# Mutating a nanobody against a DUF1653 domain-containing protein

The target is a DUF1653 domain-containing protein from Candidatus Kaiserbacteria.

Target sequence: MIETLRENPKEVFKKGDLVKFKEGIDLTAFGSEFQAATAYRVLHFEHHDDEGGDAVWIGPNDMSPQDVEDFQPELAVELRQEKYKRVFPVATAHLRKVLN

Starting nanobody, numbered sequentially along the chain: EVQLVESGGGLVQTGDSLRLSCAASGSTFRFSIVAWFRQAPGKQRELVARVFFGDFTSYADFAKVRFTISRDTAKQTVYLQMSSLRPEDTAVYYCAVWVGTDSYWGQGTQVTVSS

Modelled complex:
């Protein structure tokens, strides 16, 4: 199966989507867990009118479906649950959906 | 365009505290991932701490206890508070931000910790 990235300035992101960082982006500022060729799982979408755009919480694409389904930001922010330690909020402007 | 100016480095003694600052101009700072990195002589640059969207923070293992990253959105400034400094913390500390498709790096600020 050939993985195809779609360019869409108004892409809608939802829980369960697979995403990659947009091409040409220097990811070294984000740390070693963020790589251009790696797909990430969307766990949560946030709309923000007054924050300069939308954000998604992304994590490893090998997380269990139940952990993805159960995720809410407070589990990472306030409760700091270990299973969500690699889940991070990223502005949607940096991301593209992955198509089969 | 984002311009980054780091400050706060210097020569300190083991056990001292030091606060680094990274001032940004241009785009809205809190919508970027902001990171501090450090590079000691002869070593690879390594991540210290990050601030993500919504002020979510994460740390490298060596920094979790002794270092705190924070952000003042009104001043568009990110801080790295370093406590209980050790000689192995000696390095050039860099801040970096990612805005849109571009990444920006500061010039670095030297931190030297003497015994």
């Amino acid at each position: 199966m050939i993985e195809t990235l779609r360019e869409n300035p108004k892409e809608v992101f939802k829980k369960g989507d697979l995403v990659k960082f947009k091409e040409g982006i220097d990811l070294t500022a984000f740390g070693s867990e963020f790589q251009a060729a790696t797909a990430y799982r969307v766990l949560h979408f946030e709309h923000h009118d007054d924050e300069g755009g939308d954000a998604v919480w992304i994590g490893p694409n090998d997380m269990s479906p139940q952990d993805v389904e159960d995720f809410q930001p407070e589990l990472a922010v306030e409760l700091r649950q270990e299973k969500y330690k690699r889940v991070f909020p990223v502005a949607t402007a940096h991301l593209r959906k992955v198509l089969n | 365009e984002v311009q980054l100016v780091e400050s706060g480095g210097g020569l300190v003694q083991t056990g001292d505290s030091l606060r680094l600052s990274c001032a940004a101009s241009g785009s809205t700072f809190r919508f970027s991932i902001v990171a501090w990195f450090r590079q000691a002589p002869g070593k690879q640059r390594e991540l210290v701490a990050r601030v993500f969207f919504g002020d979510f923070t994460s740390y490298a293992d060596f920094a979790k206890v002794r270092f705190t990253i924070s952000r003042d959105t009104a001043k568009q400034t990110v801080y790295l508070q370093m406590s209980s400094l050790r000689p192995e913390d000696t390095a050039v500390y860099y801040c970096a931000v990612w805005v849109g498709t571009d990444s920006y790096w500061g010039q670095g600020t030297q931190v030297t910790v003497s015994s």

All structures and binding effects described here are computed predictions, not measurements.

## Mutant 1: S58G

S58, in the nanobody's CDR2, only grazes target F88, and S58G removes its side chain. The predicted outcome is a loss of binding relative to the parent, the best design so far, which here is the starting nanobody.

The mutant cannot be placed on the target with confidence, so its contacts are unknown. Losing so faint a contact explains little; glycine may instead make the backbone too flexible.

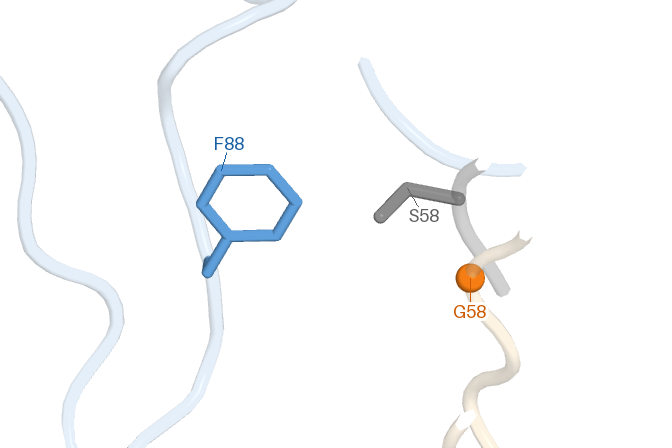
S58G beside target F88, with the old side chain in gray, the new residue in orange and the target in blue. Only one of the repeated predictions is pictured each time, with dashes for its possible hydrogen bonds; some don't hold up in repeat predictions, and the text doesn't count them.

## Mutant 2: F52L

F52 in CDR2 packs against target F88 and P89. F52L keeps the position hydrophobic but removes the ring. The mutation is predicted to weaken binding, so the parent stays.

No reliable pose emerges. Flat aromatic faces pack well against both phenylalanine and proline, and leucine may be unable to reproduce that fit.

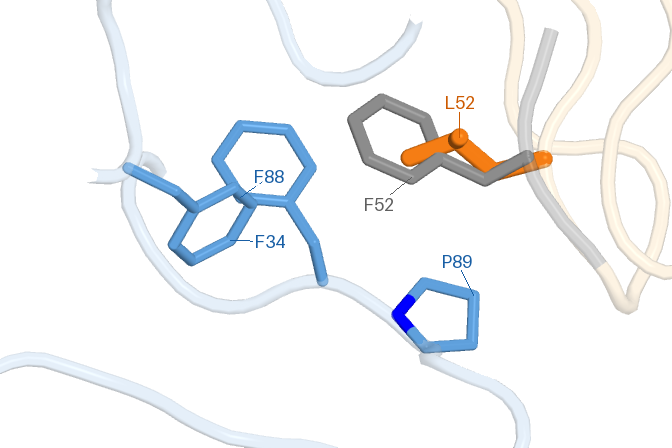
F52L with target F34, F88 and P89.

## Mutant 3: R30D and T101F

R30D reverses the charge of a CDR1 residue that brushes target D50 and E51, while T101F enlarges a CDR3 residue resting on target I25. Modelled target engagement is reduced relative to the parent, and neither mutation is kept.

The new contacts are uncertain. Aspartate could be repelled by the acidic target loop, or phenylalanine could be too bulky, and a double mutant cannot separate these possibilities.

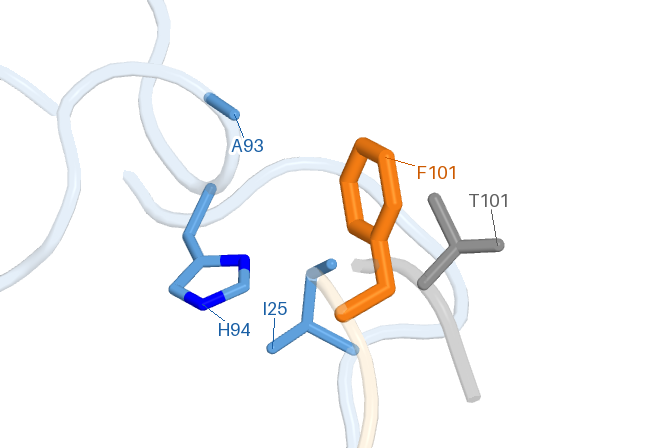
T101F with target I25, A93 and H94.

## Mutant 4: R30S and F56V

R30S removes the arginine at the edge of target D50 and E51. F56V shrinks a CDR2 residue that lies against target W57, V77, F88 and P89. Scoring the pair suggests poorer predicted binding, and the parent stands.

There is no dependable structure to inspect. Valine probably covers less of this broad hydrophobic patch than a ring does, although the missing arginine may also contribute.

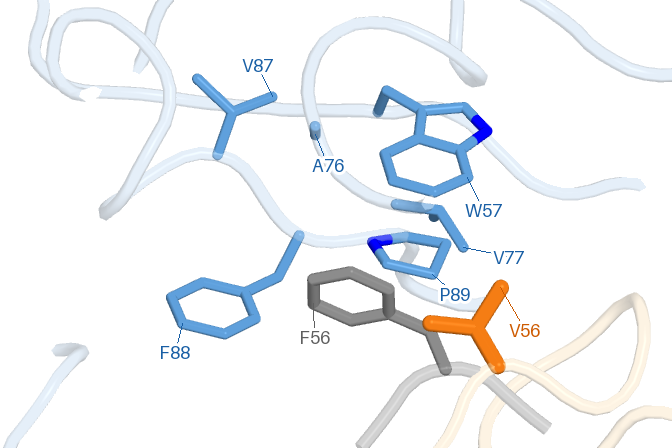
F56V with target W57, V77, F88 and P89.

## Mutant 5: F52I

F52I replaces the ring that meets target F88 and P89 with a beta-branched side chain. The computed outcome is a loss of binding, so F52 remains.

Isoleucine's placement is unresolved. With leucine also disfavored, hydrophobicity alone seems insufficient here, and the size or flatness of the ring is likely to matter.

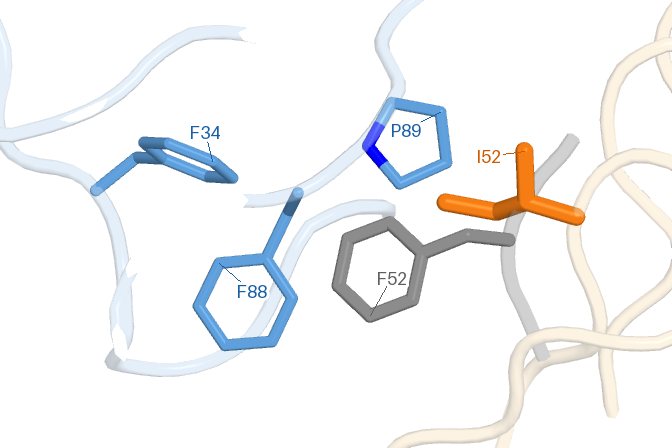
F52I with target F34, F88 and P89.

## Mutant 6: S103Y

S103 in CDR3 makes glancing contact with target D26. S103Y retains a hydroxyl but mounts it on a large ring. The mutation is expected to weaken binding and is set aside.

The prediction settles on no clear arrangement. One possibility is that serine fits a narrow space beside the target where tyrosine cannot.

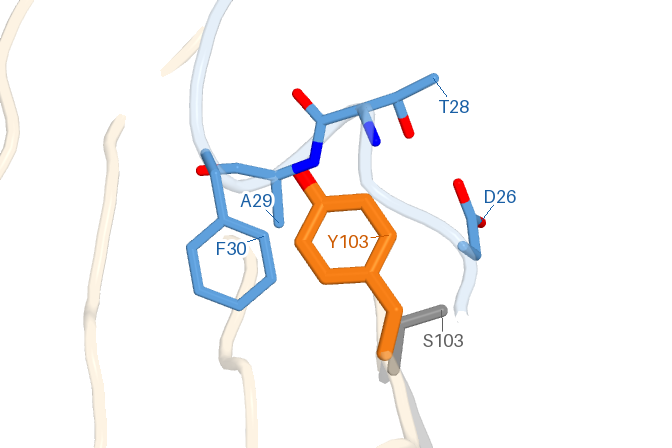
S103Y laid onto the parent's pose, with target D26, T28, A29 and F30.

## Mutant 7: I33A

I33 in CDR1 presses against target F30, and I33A cuts it back to a methyl group. Predicted engagement falls below that of the parent, which is retained.

Although the mutant's pose is uncertain, the chemistry suggests a simple reason: alanine is probably too short to reach the target ring and bury its surface.

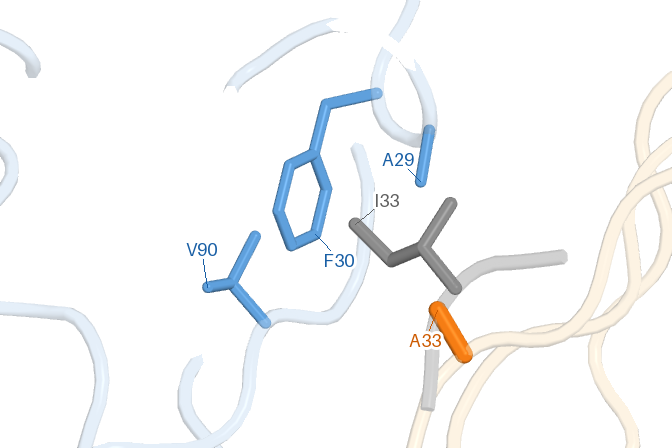
I33A with target A29, F30 and V90.

## Mutant 8: R30S and R50Q

These mutations neutralize two nanobody arginines. R30 only skims target D50 and E51, whereas R50 in CDR2 forms a salt bridge with target E33 and a hydrogen bond to the backbone of target F30. The calculation suggests poorer binding, and both are dropped.

No trustworthy contacts can be read. Glutamine can donate hydrogen bonds but cannot form a salt bridge, making R50Q a plausible, though unisolated, cause.

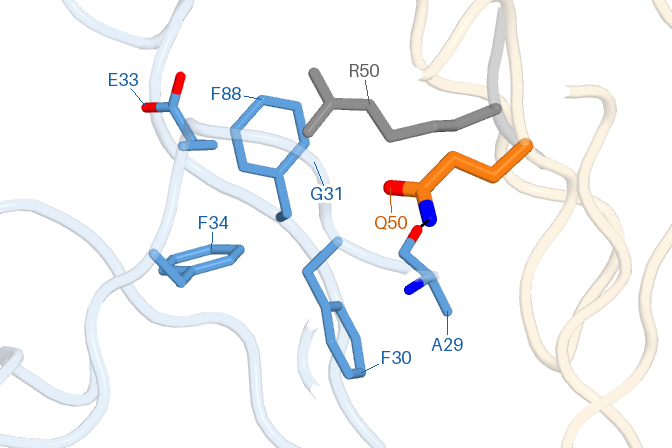
R50Q with target A29, F30, E33 and their neighbors.

## Mutant 9: A35L

A35 in CDR1 lies just within reach of target A29, and A35L adds hydrophobic bulk there. The predicted outcome is a loss of binding, so alanine stays.

The mutant has no well-defined pose. A light contact does not necessarily mean there is a cavity to fill, and leucine may crowd either the target or the nanobody's own side chains.

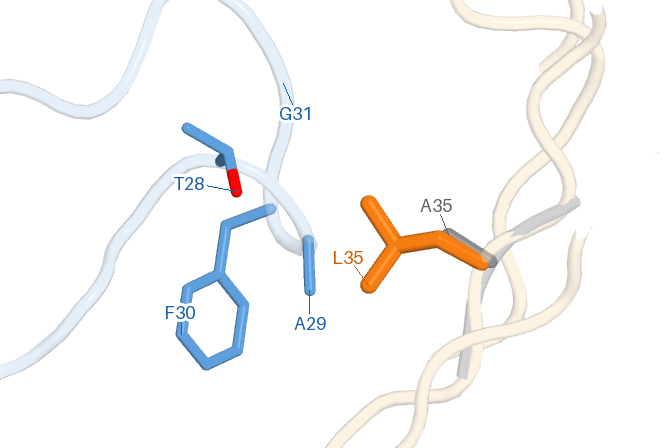
A35L laid onto the parent's pose, with target T28, A29, F30 and G31.

## Mutant 10: R50P

R50P replaces the arginine that pairs with target E33 and hydrogen-bonds to the backbone of target F30. It weakens modelled binding, leaving the parent unchanged.

The complex is too uncertain to interpret, but proline can supply neither interaction. It also lacks a backbone NH and may distort the nanobody's strand, so the loss need not reflect charge alone.

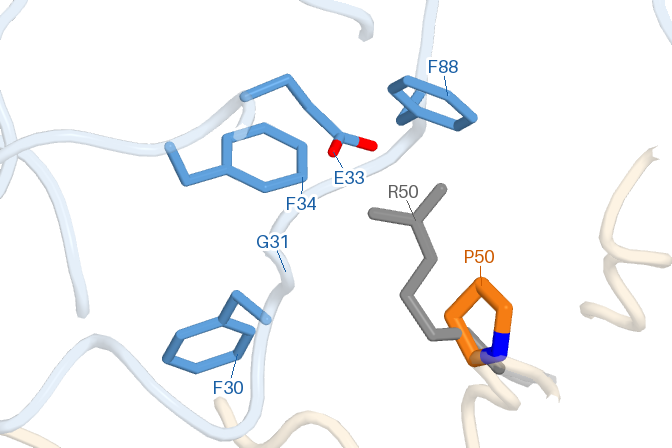
R50P laid onto the parent's pose, with target F30, E33 and their neighbors.

## Mutant 11: G100D

G100 in CDR3 hydrogen-bonds through its backbone to target H94. G100D gives it a short acidic side chain. Predicted target engagement improves, and this mutant becomes the parent.

D100 keeps the same backbone bond and adds no new contact, so the contacts do not explain the gain. Aspartate might restrict the loop's flexibility or offer favorable electrostatics near the histidine.

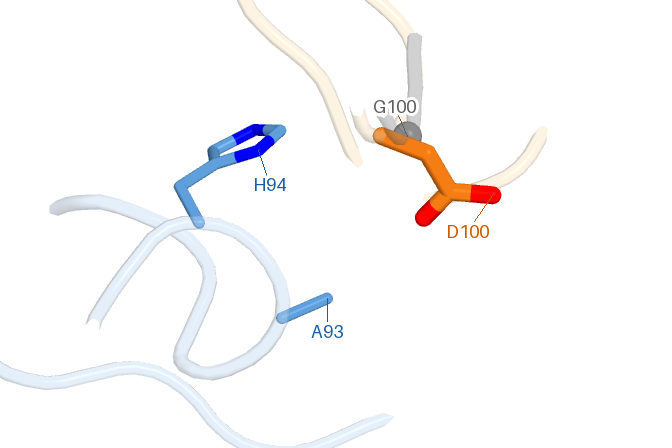
G100D with target A93 and H94.

## Mutant 12: F53P

In the new parent, F53 of CDR2 contacts target H48, E51, A55 and P89. F53P exchanges its aromatic side chain for a compact ring tied to the backbone. Scoring suggests better predicted binding, and F53P is carried forward with G100D.

P53 rests on target V90 instead of the former partners. Because binding is favored despite less extensive contact, proline may help by holding the CDR2 turn in a suitable shape.

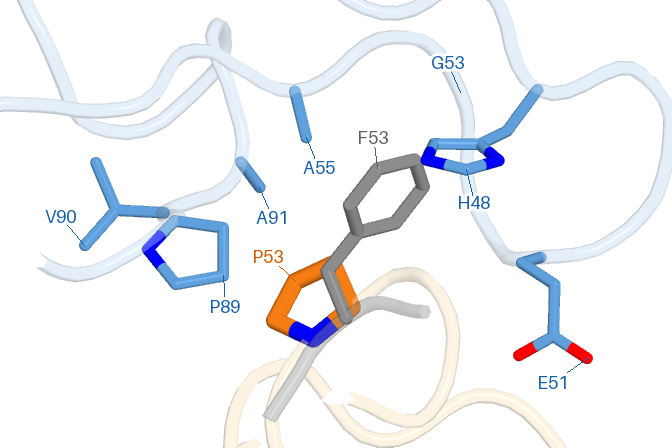
F53P with target H48, E51, A55, P89 and V90.

## Mutant 13: R30H and F52L

Nanobody R30 now lies against target G52, while nanobody F52 meets target F34, F88 and P89. R30H shortens the first and F52L removes the ring of the second. The computed outcome is a loss of binding, and neither is adopted.

The pose shifts. H30 touches target E51, and L52 keeps target F88 and P89 but loses F34. Nanobody I33 also loses target F34, and nanobody A35 and F37 part from target F30. New contacts with target T28 and A29, including a hydrogen bond from nanobody R50, apparently do not compensate. This agrees with F52L alone, though R30H may share responsibility.

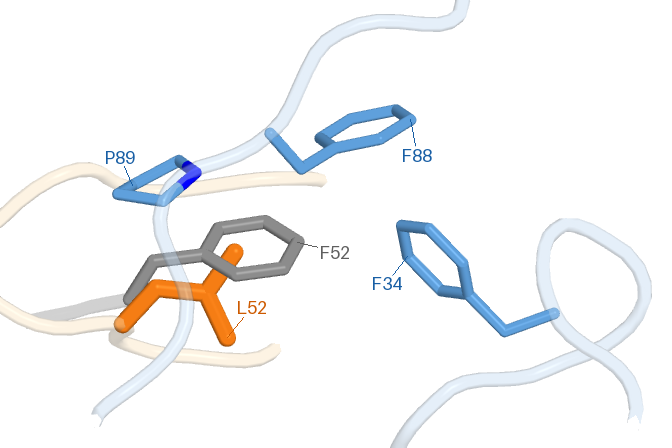
F52L with target F34, F88 and P89.

## Mutant 14: I33S and F56H

I33S puts a small polar residue where isoleucine contacts target F30 and F34. F56H puts a more polar ring where phenylalanine covers target W57, V77, F88 and P89. Together they are predicted to weaken binding greatly, and the parent is kept.

No credible pose is found. Weakening two hydrophobic contacts at once could account for the size of the loss, but each mutation's share is unknown.

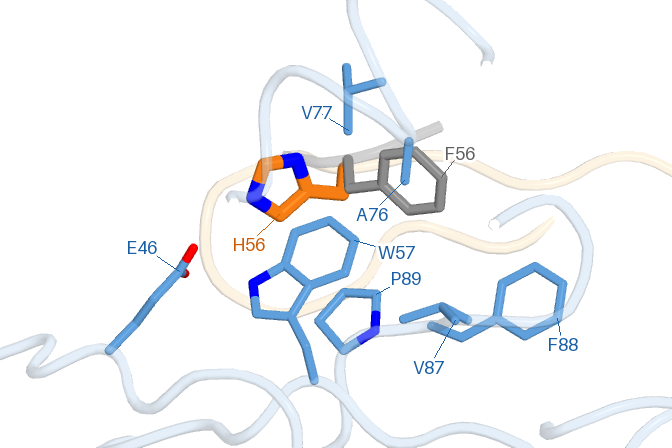
F56H with target W57, V77, F88 and P89.

## Mutant 15: I33V and A35F

Nanobody I33 and A35 both touch target F30 in this parent, and I33 also reaches target F34. I33V trims one side chain while A35F enlarges the other. Modelled engagement is sharply reduced, so the pair is discarded.

The new geometry is unresolved. As with A35L, crowding at position 35 is a reasonable guess, and the shorter valine may also give up useful packing.

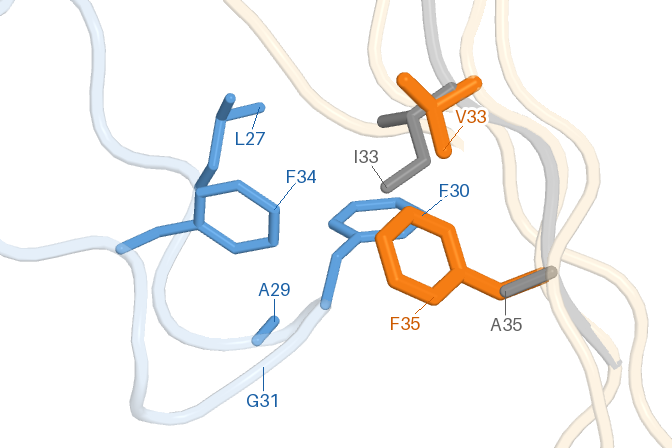
I33V and A35F laid onto the parent's pose, with target L27, A29, F30, G31 and F34.

## Mutant 16: F56Y and S58D

F56Y adds a hydroxyl to the ring lying on target W57, V77, F88 and P89. S58D adds a negative charge where serine grazes target F88. The calculation points to better binding, and both mutations join the parent.

Y56 keeps target W57, V77 and P89, loses F88, and both packs against and hydrogen-bonds to target R80. D58 only brushes target R80 and F88. Elsewhere, nanobody I33 gains target L27 and nanobody P53 gains target A55. The new hydrogen bond and aspartate's attraction to R80 could each help, but neither mutation is tested alone.

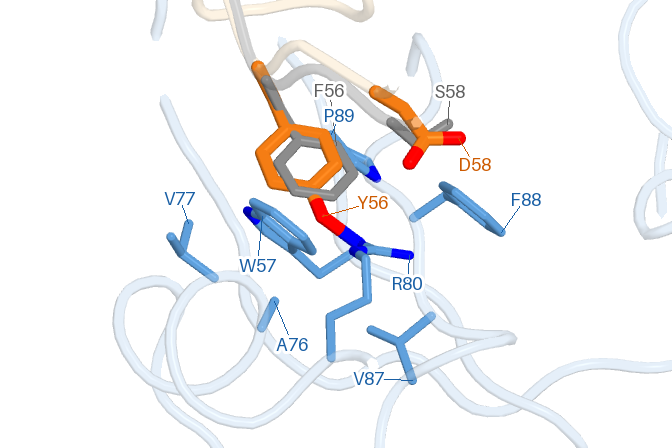
F56Y and S58D with target W57, V77, R80, F88 and P89.

## Mutant 17: R30I and S103K

R30I makes the residue beside target G52 hydrophobic. S103K puts a long, positive side chain where serine now meets target F30. The predicted outcome is a large loss of binding, and the parent stays.

The mutant cannot be positioned reliably. Isoleucine may suit the acidic target loop poorly, while lysine, like tyrosine before it, may be too large for position 103.

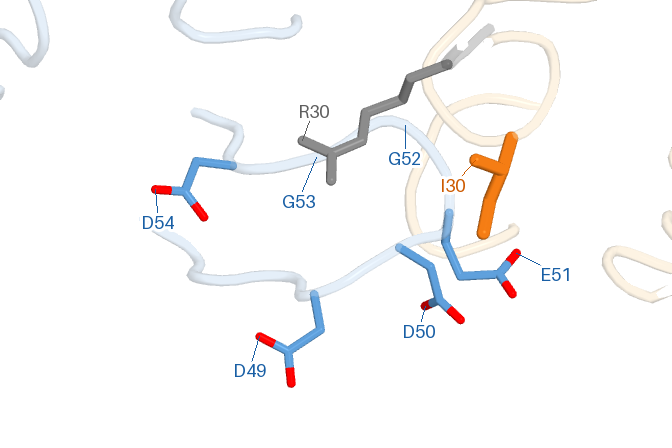
R30I laid onto the parent's pose, with the target segment from D49 to D54.

## Mutant 18: F52Y and D58E

F52Y adds a hydroxyl to the ring nestled against target F34, F88 and P89. D58E lengthens the acid that lightly touches target R80 and F88. The pair is expected to weaken binding severely and is not carried forward.

No convincing pose is available. Burying a hydroxyl without a partner is costly, which could matter in the nonpolar surroundings of position 52, although glutamate cannot be excluded as the cause.

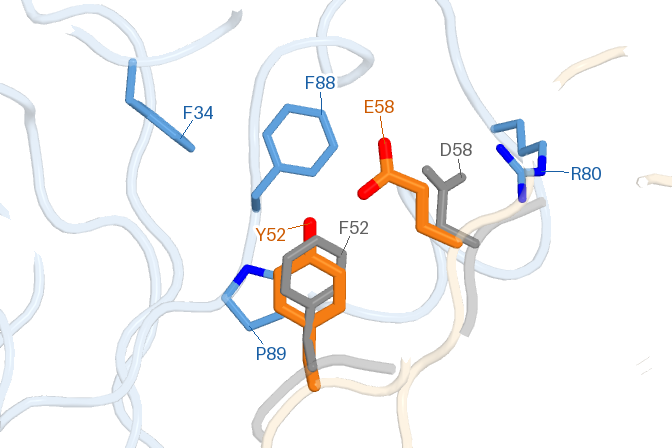
F52Y and D58E with target F34, R80, F88 and P89.

## Mutant 19: I33L and D55N

I33L moves the branch point of the side chain touching target L27 and F30. D55N neutralizes a CDR2 residue that has no consistent target contact. Predicted engagement improves relative to the parent, and both mutations are kept.

L33 packs against target A29 and F30, and N55 reaches target E51. Nanobody F37 gains target T28, and nanobody R50 bonds to the backbone of target A29. Nanobody F52 trades target F34 for F30, while nanobody A35 and F37 lose target F30. Removing a negative charge near E51 may relieve repulsion, and leucine may repack the center favorably; the two effects are not separated.

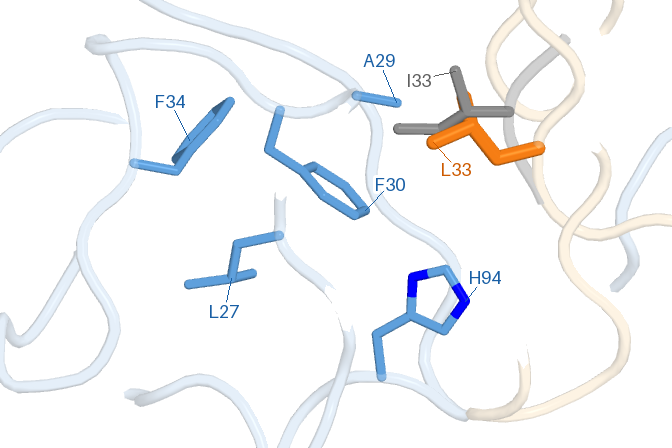
I33L with target L27, A29, F30, F34 and H94.

## The final design: I33L, F53P, D55N, F56Y, S58D and G100D

Mutant 19 is the best design overall, with predicted binding far better than the start's. Its interface is modelled with moderate confidence.

Final sequence: EVQLVESGGGLVQTGDSLRLSCAASGSTFRFSLVAWFRQAPGKQRELVARVFPGNYTDYADFAKVRFTISRDTAKQTVYLQMSSLRPEDTAVYYCAVWVDTDSYWGQGTQVTVSS

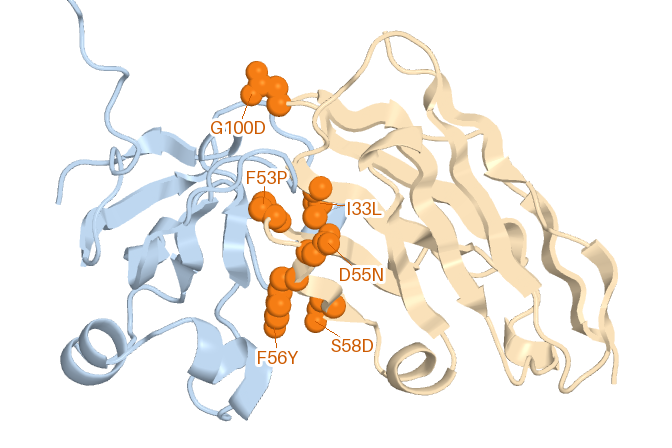
The final complex, with the target in pale blue, the nanobody in pale orange and the side chains that differ from the start as orange spheres.

## What this target wants from a binder

The predictions favor a closely fitted hydrophobic center. Nanobody position 52 suits phenylalanine, against target F30, F88 and P89. Position 33 suits leucine or isoleucine against target F30. Position 56 suits a large aromatic ring over target W57, V77, F88 and P89; tyrosine is carried forward, although its bond to target R80 does not persist in the final model. Nanobody F37, W98 and W105 together cover target D26, T28 and A29, but no mutant tests them.

Around this center, the models favor complementary polar groups. Nanobody R50 pairs with target E33 and bonds to the backbone of target A29 and F30. The target's acidic loop, from D49 to G53, is met by positive or neutral nanobody residues: R30, G54, N55 and R71. A small serine at nanobody position 103 bonds to target D26. Proline at 53 and aspartate at 100 each improve predicted binding on their own, possibly by steadying their loops.

The predictions argue against aliphatic replacements at nanobody position 52, alanine at 33, glycine at 58, added bulk at 35 or 103, and loss of R50. Every replacement of nanobody R30 also fares worse, but always alongside another mutation, so the case for keeping it is less firm. The same caution applies to avoiding tyrosine at 52 and valine or histidine at 56.